# Fitting an antibody Fv to the helices of MobC

The site on MobC, a plasmid mobilization relaxosome protein from Bacillota, poses a problem of mixed chemistry. Its helices display nonpolar side chains among basic, acidic and amide groups, so a binder has to cover greasy surface without stranding polar atoms away from water. All structures and outcomes here are computed rather than measured, and the predictions may be mistaken.

Target sequence: MKLDLKDVKEMITLLRRCSNNLNQYAKRANAINSVYITDIEDLQNRLDEIWNVSKEILQRLSTIQ

Starting Fv: VH: EVQLVQSGAEVKKPGESLKISCKGSGYIFTKLLIGWVRQMPGKGLEWMGIIDPSNSDTRYSPSFQGQVTISADKSITTAYLQWSSLKASDTAMYYCARPTARGIHEYWGQGTLVTVSS VL: DIVMTQTPLSSPVTLGQPASISCRSSQSSEVNELLQEYSWLQQRPGQPPRLLIYDVSNQFSGVPDRFSGSGAGTDFTLKISRVEAEDVGVYYCMQYWQLPFTFGGGTKVEIK

Folding the sequences together gives this model.
């Protein structure tokens, strides 16, 4: 059975979009010294964690095939 | 603002031990990694390894495995690079960096020049 | 280990003219083409490295718009649209998709 990596690839693509949008928001928040900058940075770390898990899944599955 | 402040320049003789430091501030030290990079005089950058300060999990480049020790003391937000017995070939500039969890080396310390002369 | 090969080794450029720096990875896979985990660093004379571009084309905070990155597969390019005196230095590409992380050999940009 050949595993379908399409969904993992799509998830990485969506995470990239979210990360890029959040980075733009972080730039704006820093420019105005927003009280939310710490929350934005925490969200960036959460996205990085999800990215790393997705990357590990994709790498492991691609080597099985 | 994220800052990485390294210890001062060192002049040592071969066979001596050395521990240099990198103090992080402006972020939660245990949430991100600290990496070390060597730059020999007139040469390029060499990635040495990283540490996760929250649990001391450490990963070395094979070229540096067993040659140096990377450690951290999270209570004072400081990472270390140390040698038990310096060689003349260890003469270099050493940078610490703070990668994101993905490995993006966003912030860098000012560097610590280590000179080992016989 | 993944070898990152940069060209040229030296790039003398007239002030106000563009510069282009290339980097090639010794390996590629379906996975790393999706991840695009390559960055560009700048090291001005006597200074530590600083991040310019991550994930091939994303500008880091505080980096002037004249720096741009592009690429796909194993080939990546950093462009400086109009070189300024402060852009003198050595530029390094870096991969961070596989341990150990590795740097290119560097490209020196200088004003002629």
């Amino acid at each position: 059975m050949k595993l379908d990596l399409k969904d993992v690839k799509e998830m990485i693509t969506l995470l990239r979009r979210c990360s890029n949008n959040l980075n733009q928001y972080a730039k704006r928040a820093n420019a105005i010294n927003s009280v939310y900058i710490t929350d934005i940075e925490d969200l960036q770390n959460r996205l990085d964690e999800i990215w790393n898990v997705s990357k590990e899944i994709l790498q492991r599955l691609s080597t099985i095939q | 603002e994220v800052q990485l402040v390294q210890s001062g320049a060192e002049v040592k003789k071969p066979g001596e031990s050395l521990k240099i430091s990198c103090k992080g501030s402006g972020y939660i030290f245990t949430k991100l990694l600290i990496g070390w990079v060597r730059q020999m005089p007139g040469k390029g950058l060499e990635w040495m390894g990283i540490i996760d300060p929250s649990n001391s999990d450490t990963r070395y480049s094979p070229s540096f495995q067993g040659q140096v020790t990377i450690s951290a003391d999270k209570s004072i937000t400081t990472a270390y690079l140390q040698w038990s017995s310096l060689k003349a070939s260890d003469t270099a500039m050493y940078y610490c960096a703070r990668p994101t969890a993905r490995g993006i080396h966003e912030y860098w310390g000012q560097g610590t020049l280590v000179t080992v002369s016989s | 280990d993944i070898v990152m090969t940069q060209t040229p080794l030296s790039s003398p450029v007239t002030l106000g003219q563009p510069a282009s720096i290339s980097c090639r990875s010794s390996q590629s896979s379906e996975v790393n083409e999706l991840l695009q985990e390559y960055s560009w660093l700048q090291q001005r004379p006597g200074q530590p490295p600083r991040l310019l571009i991550y994930d091939v084309s994303n500008q880091f905070s505080g980096v002037p718009d004249r720096f741009s990155g592009s690429g796909a597969g194993t080939d990546f390019t950093l462009k400086i649209s109009r070189v300024e005196a402060e852009d003198v230095g050595v530029y390094y590409c870096m991969q961070y998709w596989q341990l150990p992380f590795t740097f290119g050999g560097g490209t020196k940009v200088e004003i002629k």

HC and LC mark the binder's heavy and light chains, and numbering is sequential along each chain. Each mutant is built on the best design so far, called the reference, and compared with it.

## 1. LC Glu37 to Phe

Predicted affinity after swapping LC Glu37 to Phe turns out far lower. In CDR-L1, the glutamate lies against target Trp51, hydrogen-bonds to it and forms a salt bridge with target Lys55. Phenylalanine can supply neither polar interaction, a likely cause of the loss, although the mutant cannot be placed reliably on the target. Glutamate stays.

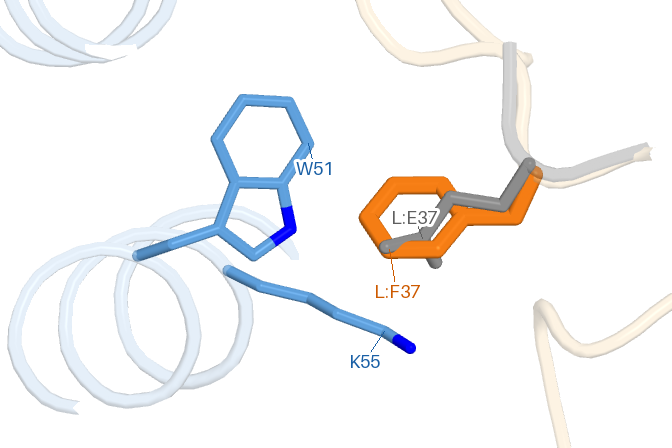
LC Glu37 to Phe is laid onto the reference pose, with the old side chain gray, the new one orange and target Trp51 and Lys55 blue. Only one of the repeated predictions is pictured each time, with dashes for its possible hydrogen bonds; the description keeps to bonds found in a majority of the models.

## 2. LC Ser61 to Gly

With LC Ser61 swapped to Gly, affinity is expected to stay about where it is. Neither residue keeps a lasting contact with MobC from this CDR-L2 position, so removing the hydroxyl appears to cost little. The reference keeps serine.

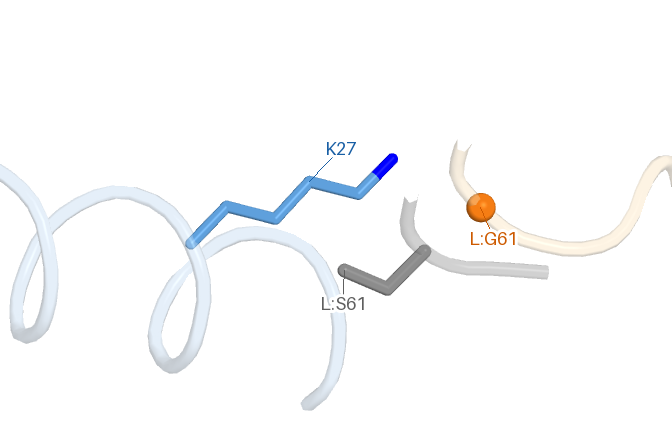
LC Ser61 to Gly is shown with target Lys27.

## 3. HC Leu32 to Asp

For the HC Leu32 to Asp mutant, modelled affinity falls far below the reference. This CDR-H1 leucine only grazes target Asn45, and the mutant has no dependable binding geometry. Losing so light a contact hardly explains the drop. Aspartate may instead be repelled by target Asp42, Asp48 and Glu49 along the same stretch. The swap is dropped.

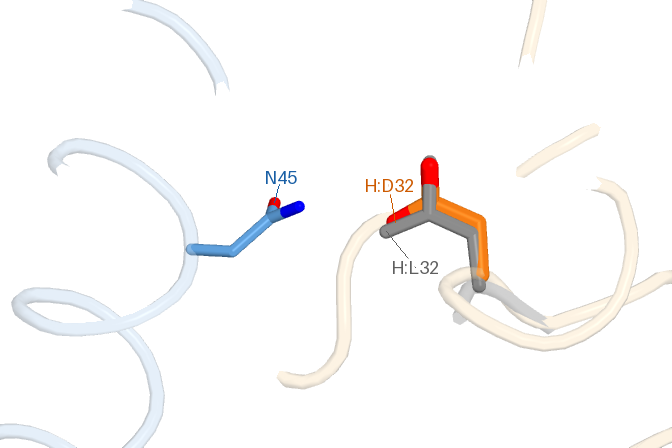
HC Leu32 to Asp is overlaid on the reference pose beside target Asn45.

## 4. LC Asn58 to Thr

All told, the LC Asn58 to Thr mutant is predicted to bind much as the reference does. The CDR-L2 asparagine brushes target Asn20, while threonine makes no persistent contact. That marginal touch seems to contribute little, and asparagine remains.

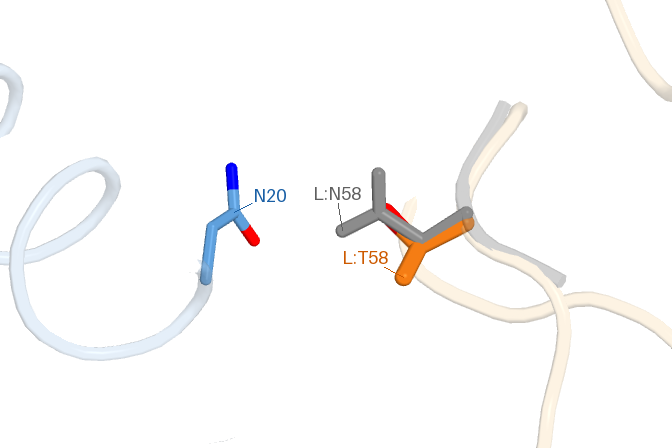
LC Asn58 to Thr is shown with target Asn20.

## 5. LC Leu34 to Asp

With LC Leu34 swapped to Asp, the binder falls far short of the reference in computed affinity. The CDR-L1 leucine rests against target Lys9 and Ile12, and its backbone hydrogen-bonds to target Arg16. No trustworthy pose emerges for the mutant. Despite the basic neighbours, a short carboxylate is probably a poor cover for isoleucine and the hydrocarbon stem of lysine. Leucine stays.

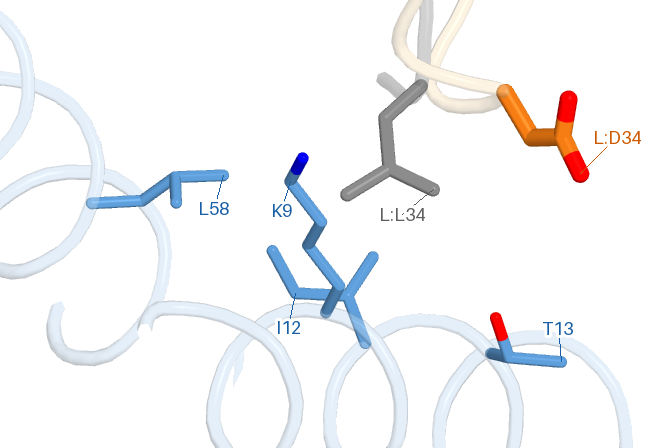
LC Leu34 to Asp is laid onto the reference pose among target Lys9, Ile12, Thr13 and Leu58.

## 6. LC Leu34 to Gln

If we swap LC Leu34 to Gln, the prediction is much looser binding. It is unclear what replaces leucine's packing against target Lys9 and Ile12, because the mutant's placement is uncertain. Glutamine is neutral and longer than aspartate, so charge alone cannot explain both results. The loss of nonpolar surface fits both, and leucine is retained.

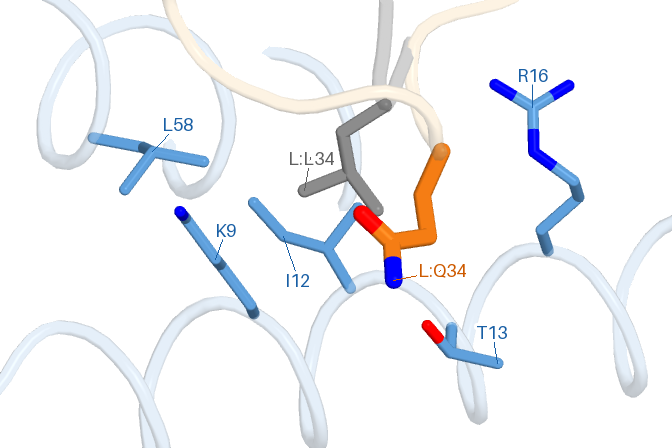
LC Leu34 to Gln is shown with target Lys9, Ile12, Thr13, Arg16 and Leu58.

## 7. LC Ser61 to Asp

Computed affinity after swapping LC Ser61 to Asp turns out essentially unchanged. Where serine has no regular partner, aspartate leans on target Lys27 and forms a salt bridge with it. The attraction may only repay the cost of drawing the charges out of water. The swap is not carried forward.

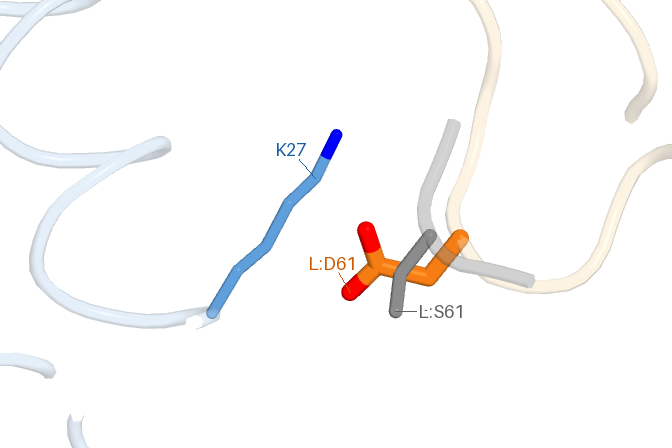
LC Ser61 to Asp is shown with target Lys27.

## 8. LC Val31 to Trp and LC Leu34 to Val

With LC Val31 swapped to Trp and LC Leu34 to Val, affinity is expected to decrease sharply. In the reference, these CDR-L1 residues cover different patches: LC Val31 meets target Leu58 and Gln59, and LC Leu34 meets target Lys9 and Ile12. The mutant finds no convincing fit. Tryptophan may be too bulky, or valine too short, but the effects cannot be separated. Neither swap is kept.

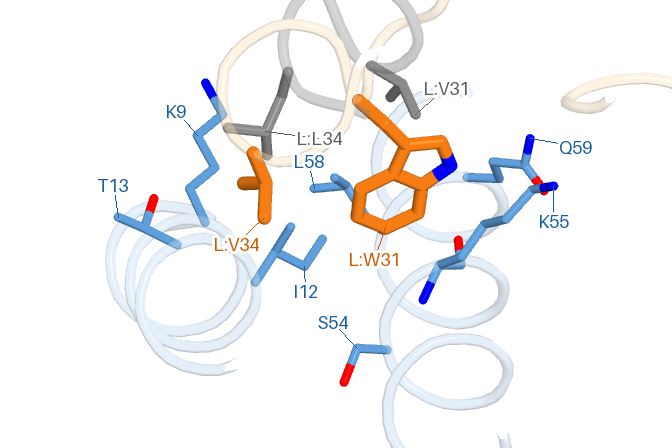
LC Val31 to Trp and LC Leu34 to Val are overlaid on the reference pose, with target residues including Lys9, Ile12, Leu58 and Gln59.

## 9. HC Lys31 to Ser and LC Trp97 to Ile

For the mutant combining HC Lys31 to Ser with LC Trp97 to Ile, predicted affinity rises. In CDR-H1, serine gives up lysine's salt bridge to target Asp42 and just skims target Asn45. In CDR-L3, isoleucine preserves the backbone hydrogen bond to target Lys55.

Elsewhere, LC Glu37 gains packing against target Lys55 and LC Gln59 gains a backbone hydrogen bond to target Lys27, while LC Asp55 loses its salt bridge to target Arg16. The smaller side chains may let the Fv settle differently, though this mutant cannot assign the gain to either swap. Both enter the new reference.

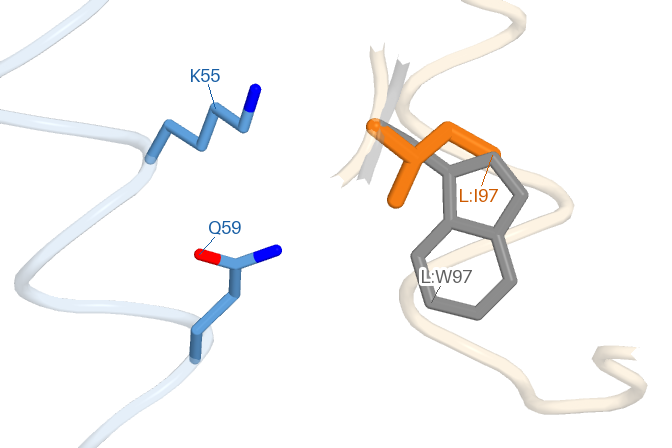
LC Trp97 to Ile is shown with target Lys55 and Gln59.

## 10. LC Asn58 to Tyr

Overall, the LC Asn58 to Tyr mutant is modelled to bind about as strongly as the reference. Asparagine now hydrogen-bonds to target Asn20, whereas tyrosine lies against target Arg16 and Asn20. The salt bridge from LC Asp55 to target Arg16 returns, and the bond from LC Gln59 to target Lys27 disappears. These exchanges plausibly cancel, and asparagine stays.

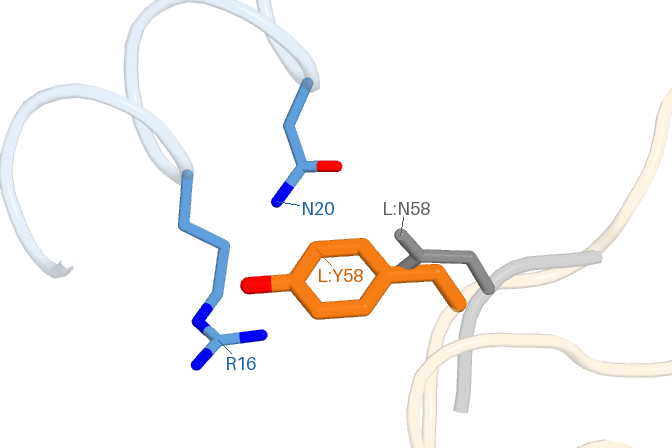
LC Asn58 to Tyr is shown with target Arg16 and Asn20.

## 11. HC Leu32 to Lys

With HC Leu32 swapped to Lys, the binder outperforms the reference in predicted affinity. Leucine's glancing contact with target Asn45 becomes a hydrogen bond. A long, positively charged donor probably suits this acidic stretch of MobC, which also fits the large loss with aspartate at the same position. Lysine is carried forward.

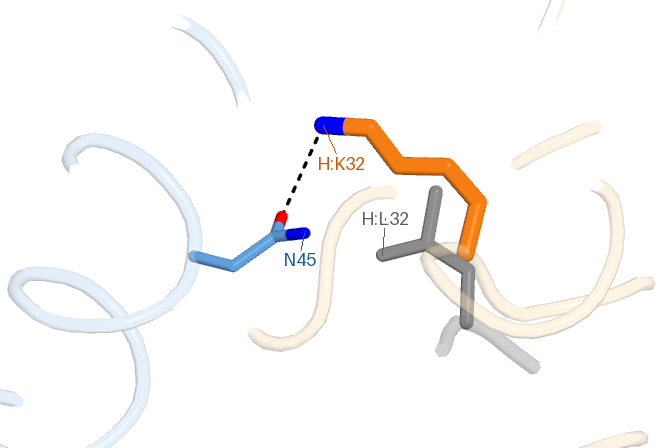
HC Leu32 to Lys is shown with target Asn45.

## 12. LC Glu37 to Asp

If we swap LC Glu37 to Asp, we can expect looser binding. Aspartate keeps the salt bridge to target Lys55 but loses the hydrogen bond to target Trp51 and the packing against both.

Contacts shift along the loop as well. LC Val31, Asn32 and Gln36 pick up target Ser62, Gln59 and Arg16 respectively, while LC Glu30 loses its packing against target Lys9 and LC Leu35 its backbone bond to target Arg16. Taken with the phenylalanine mutant, this suggests that the position needs reach as well as charge. Glutamate stays.

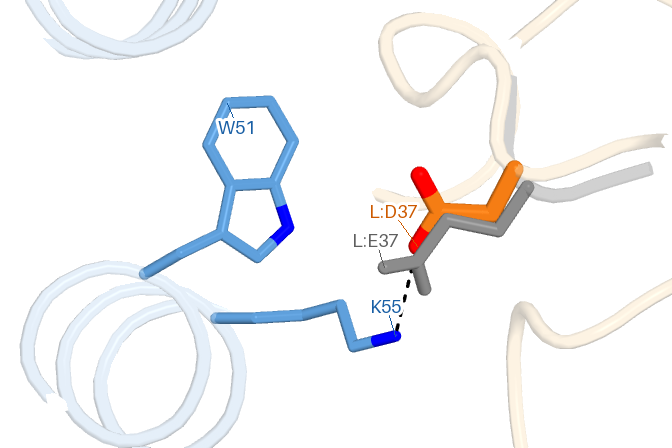
LC Glu37 to Asp is shown with target Trp51 and Lys55.

## 13. LC Phe60 to Leu

Modelled affinity after swapping LC Phe60 to Leu turns out lower. The CDR-L2 ring only just reaches target Lys27, and leucine holds no stable contact. Elsewhere, LC Val31 gains packing against target Gln59, and HC Arg102 comes near the likewise positive target Arg16. These contacts do not clearly explain the loss, although the ring may help support its loop. Phenylalanine is retained.

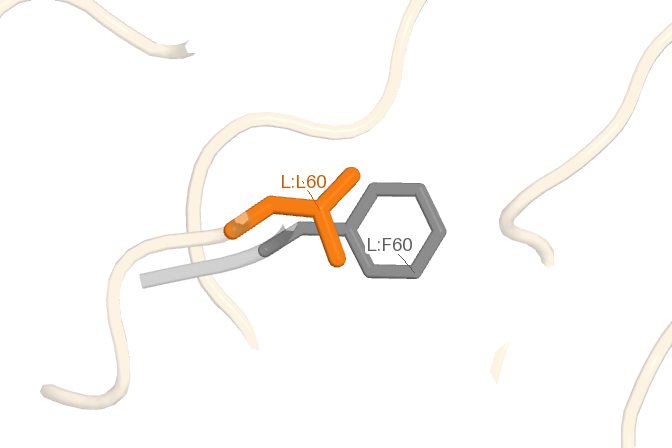
LC Phe60 to Leu is shown with no target residue near enough to draw.

## 14. HC Ser31 to Lys

With HC Ser31 swapped back to Lys, affinity is predicted to hold roughly steady. The salt bridge to target Asp42 returns in place of serine's faint contact with target Asn45. This points to LC Trp97 to Ile as the likelier source of the gain in mutant 9, although neighbouring HC position 32 has since changed. Serine remains.

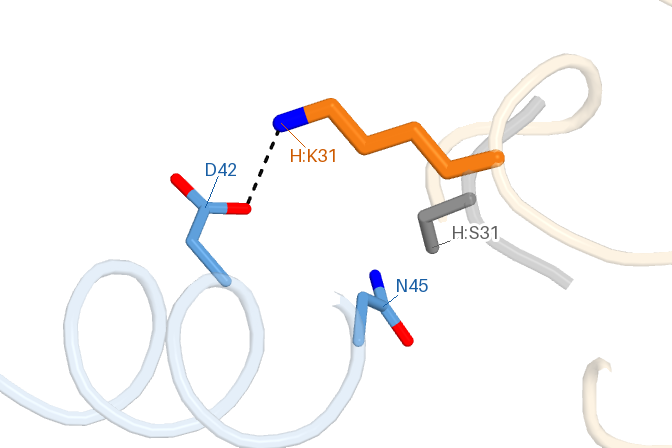
HC Ser31 to Lys is shown with target Asp42 and Asn45.

## 15. HC Ala101 to Leu

For the HC Ala101 to Leu mutant, computed affinity rises above the reference. In CDR-H3, alanine offers just a backbone hydrogen bond to target Asn52. Leucine keeps that bond and also settles against target Asn45 and Glu49. The gain probably comes from covering the carbon portions of these polar side chains. The swap is kept.

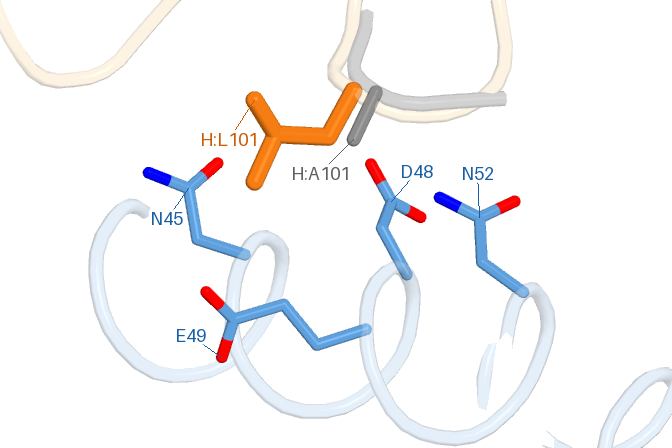
HC Ala101 to Leu is shown with target Asn45, Asp48, Glu49 and Asn52.

## The resulting design

Mutant 15 is the best design overall, with predicted binding far stronger than at the start and a confidently modelled interface. It carries HC Lys31 to Ser, HC Leu32 to Lys, HC Ala101 to Leu and LC Trp97 to Ile.

Final Fv: VH: EVQLVQSGAEVKKPGESLKISCKGSGYIFTSKLIGWVRQMPGKGLEWMGIIDPSNSDTRYSPSFQGQVTISADKSITTAYLQWSSLKASDTAMYYCARPTLRGIHEYWGQGTLVTVSS VL: DIVMTQTPLSSPVTLGQPASISCRSSQSSEVNELLQEYSWLQQRPGQPPRLLIYDVSNQFSGVPDRFSGSGAGTDFTLKISRVEAEDVGVYYCMQYIQLPFTFGGGTKVEIK

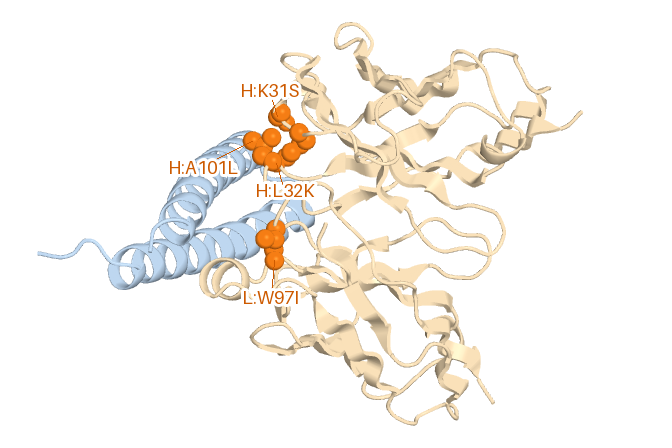
The whole final complex shows MobC in pale blue and the Fv in pale orange, with side chains that differ from the start as orange spheres.

## What MobC wants from a binder

The predictions favor a CDR-L1 that combines nonpolar cover with a well-placed acid: leucine at LC 34 against target Lys9 and Ile12, and glutamate at LC 37, long enough to reach both target Trp51 and Lys55. They also favor keeping the aromatic ring at LC 60 and, less certainly, isoleucine over tryptophan at LC 97.

Along the target's acidic stretch, they favor a positively charged donor at HC 32 to meet target Asn45. At HC 101, they prefer leucine to alanine, adding packing while the backbone bond to target Asn52 persists.

The swaps to avoid are polar residues at LC 34, a shorter acid or phenylalanine at LC 37, aspartate at HC 32, and tryptophan at LC 31 paired with valine at LC 34. LC 58, LC 61 and HC 31 tolerate the alternatives tried, and an added salt bridge at the latter two brings no clear predicted gain.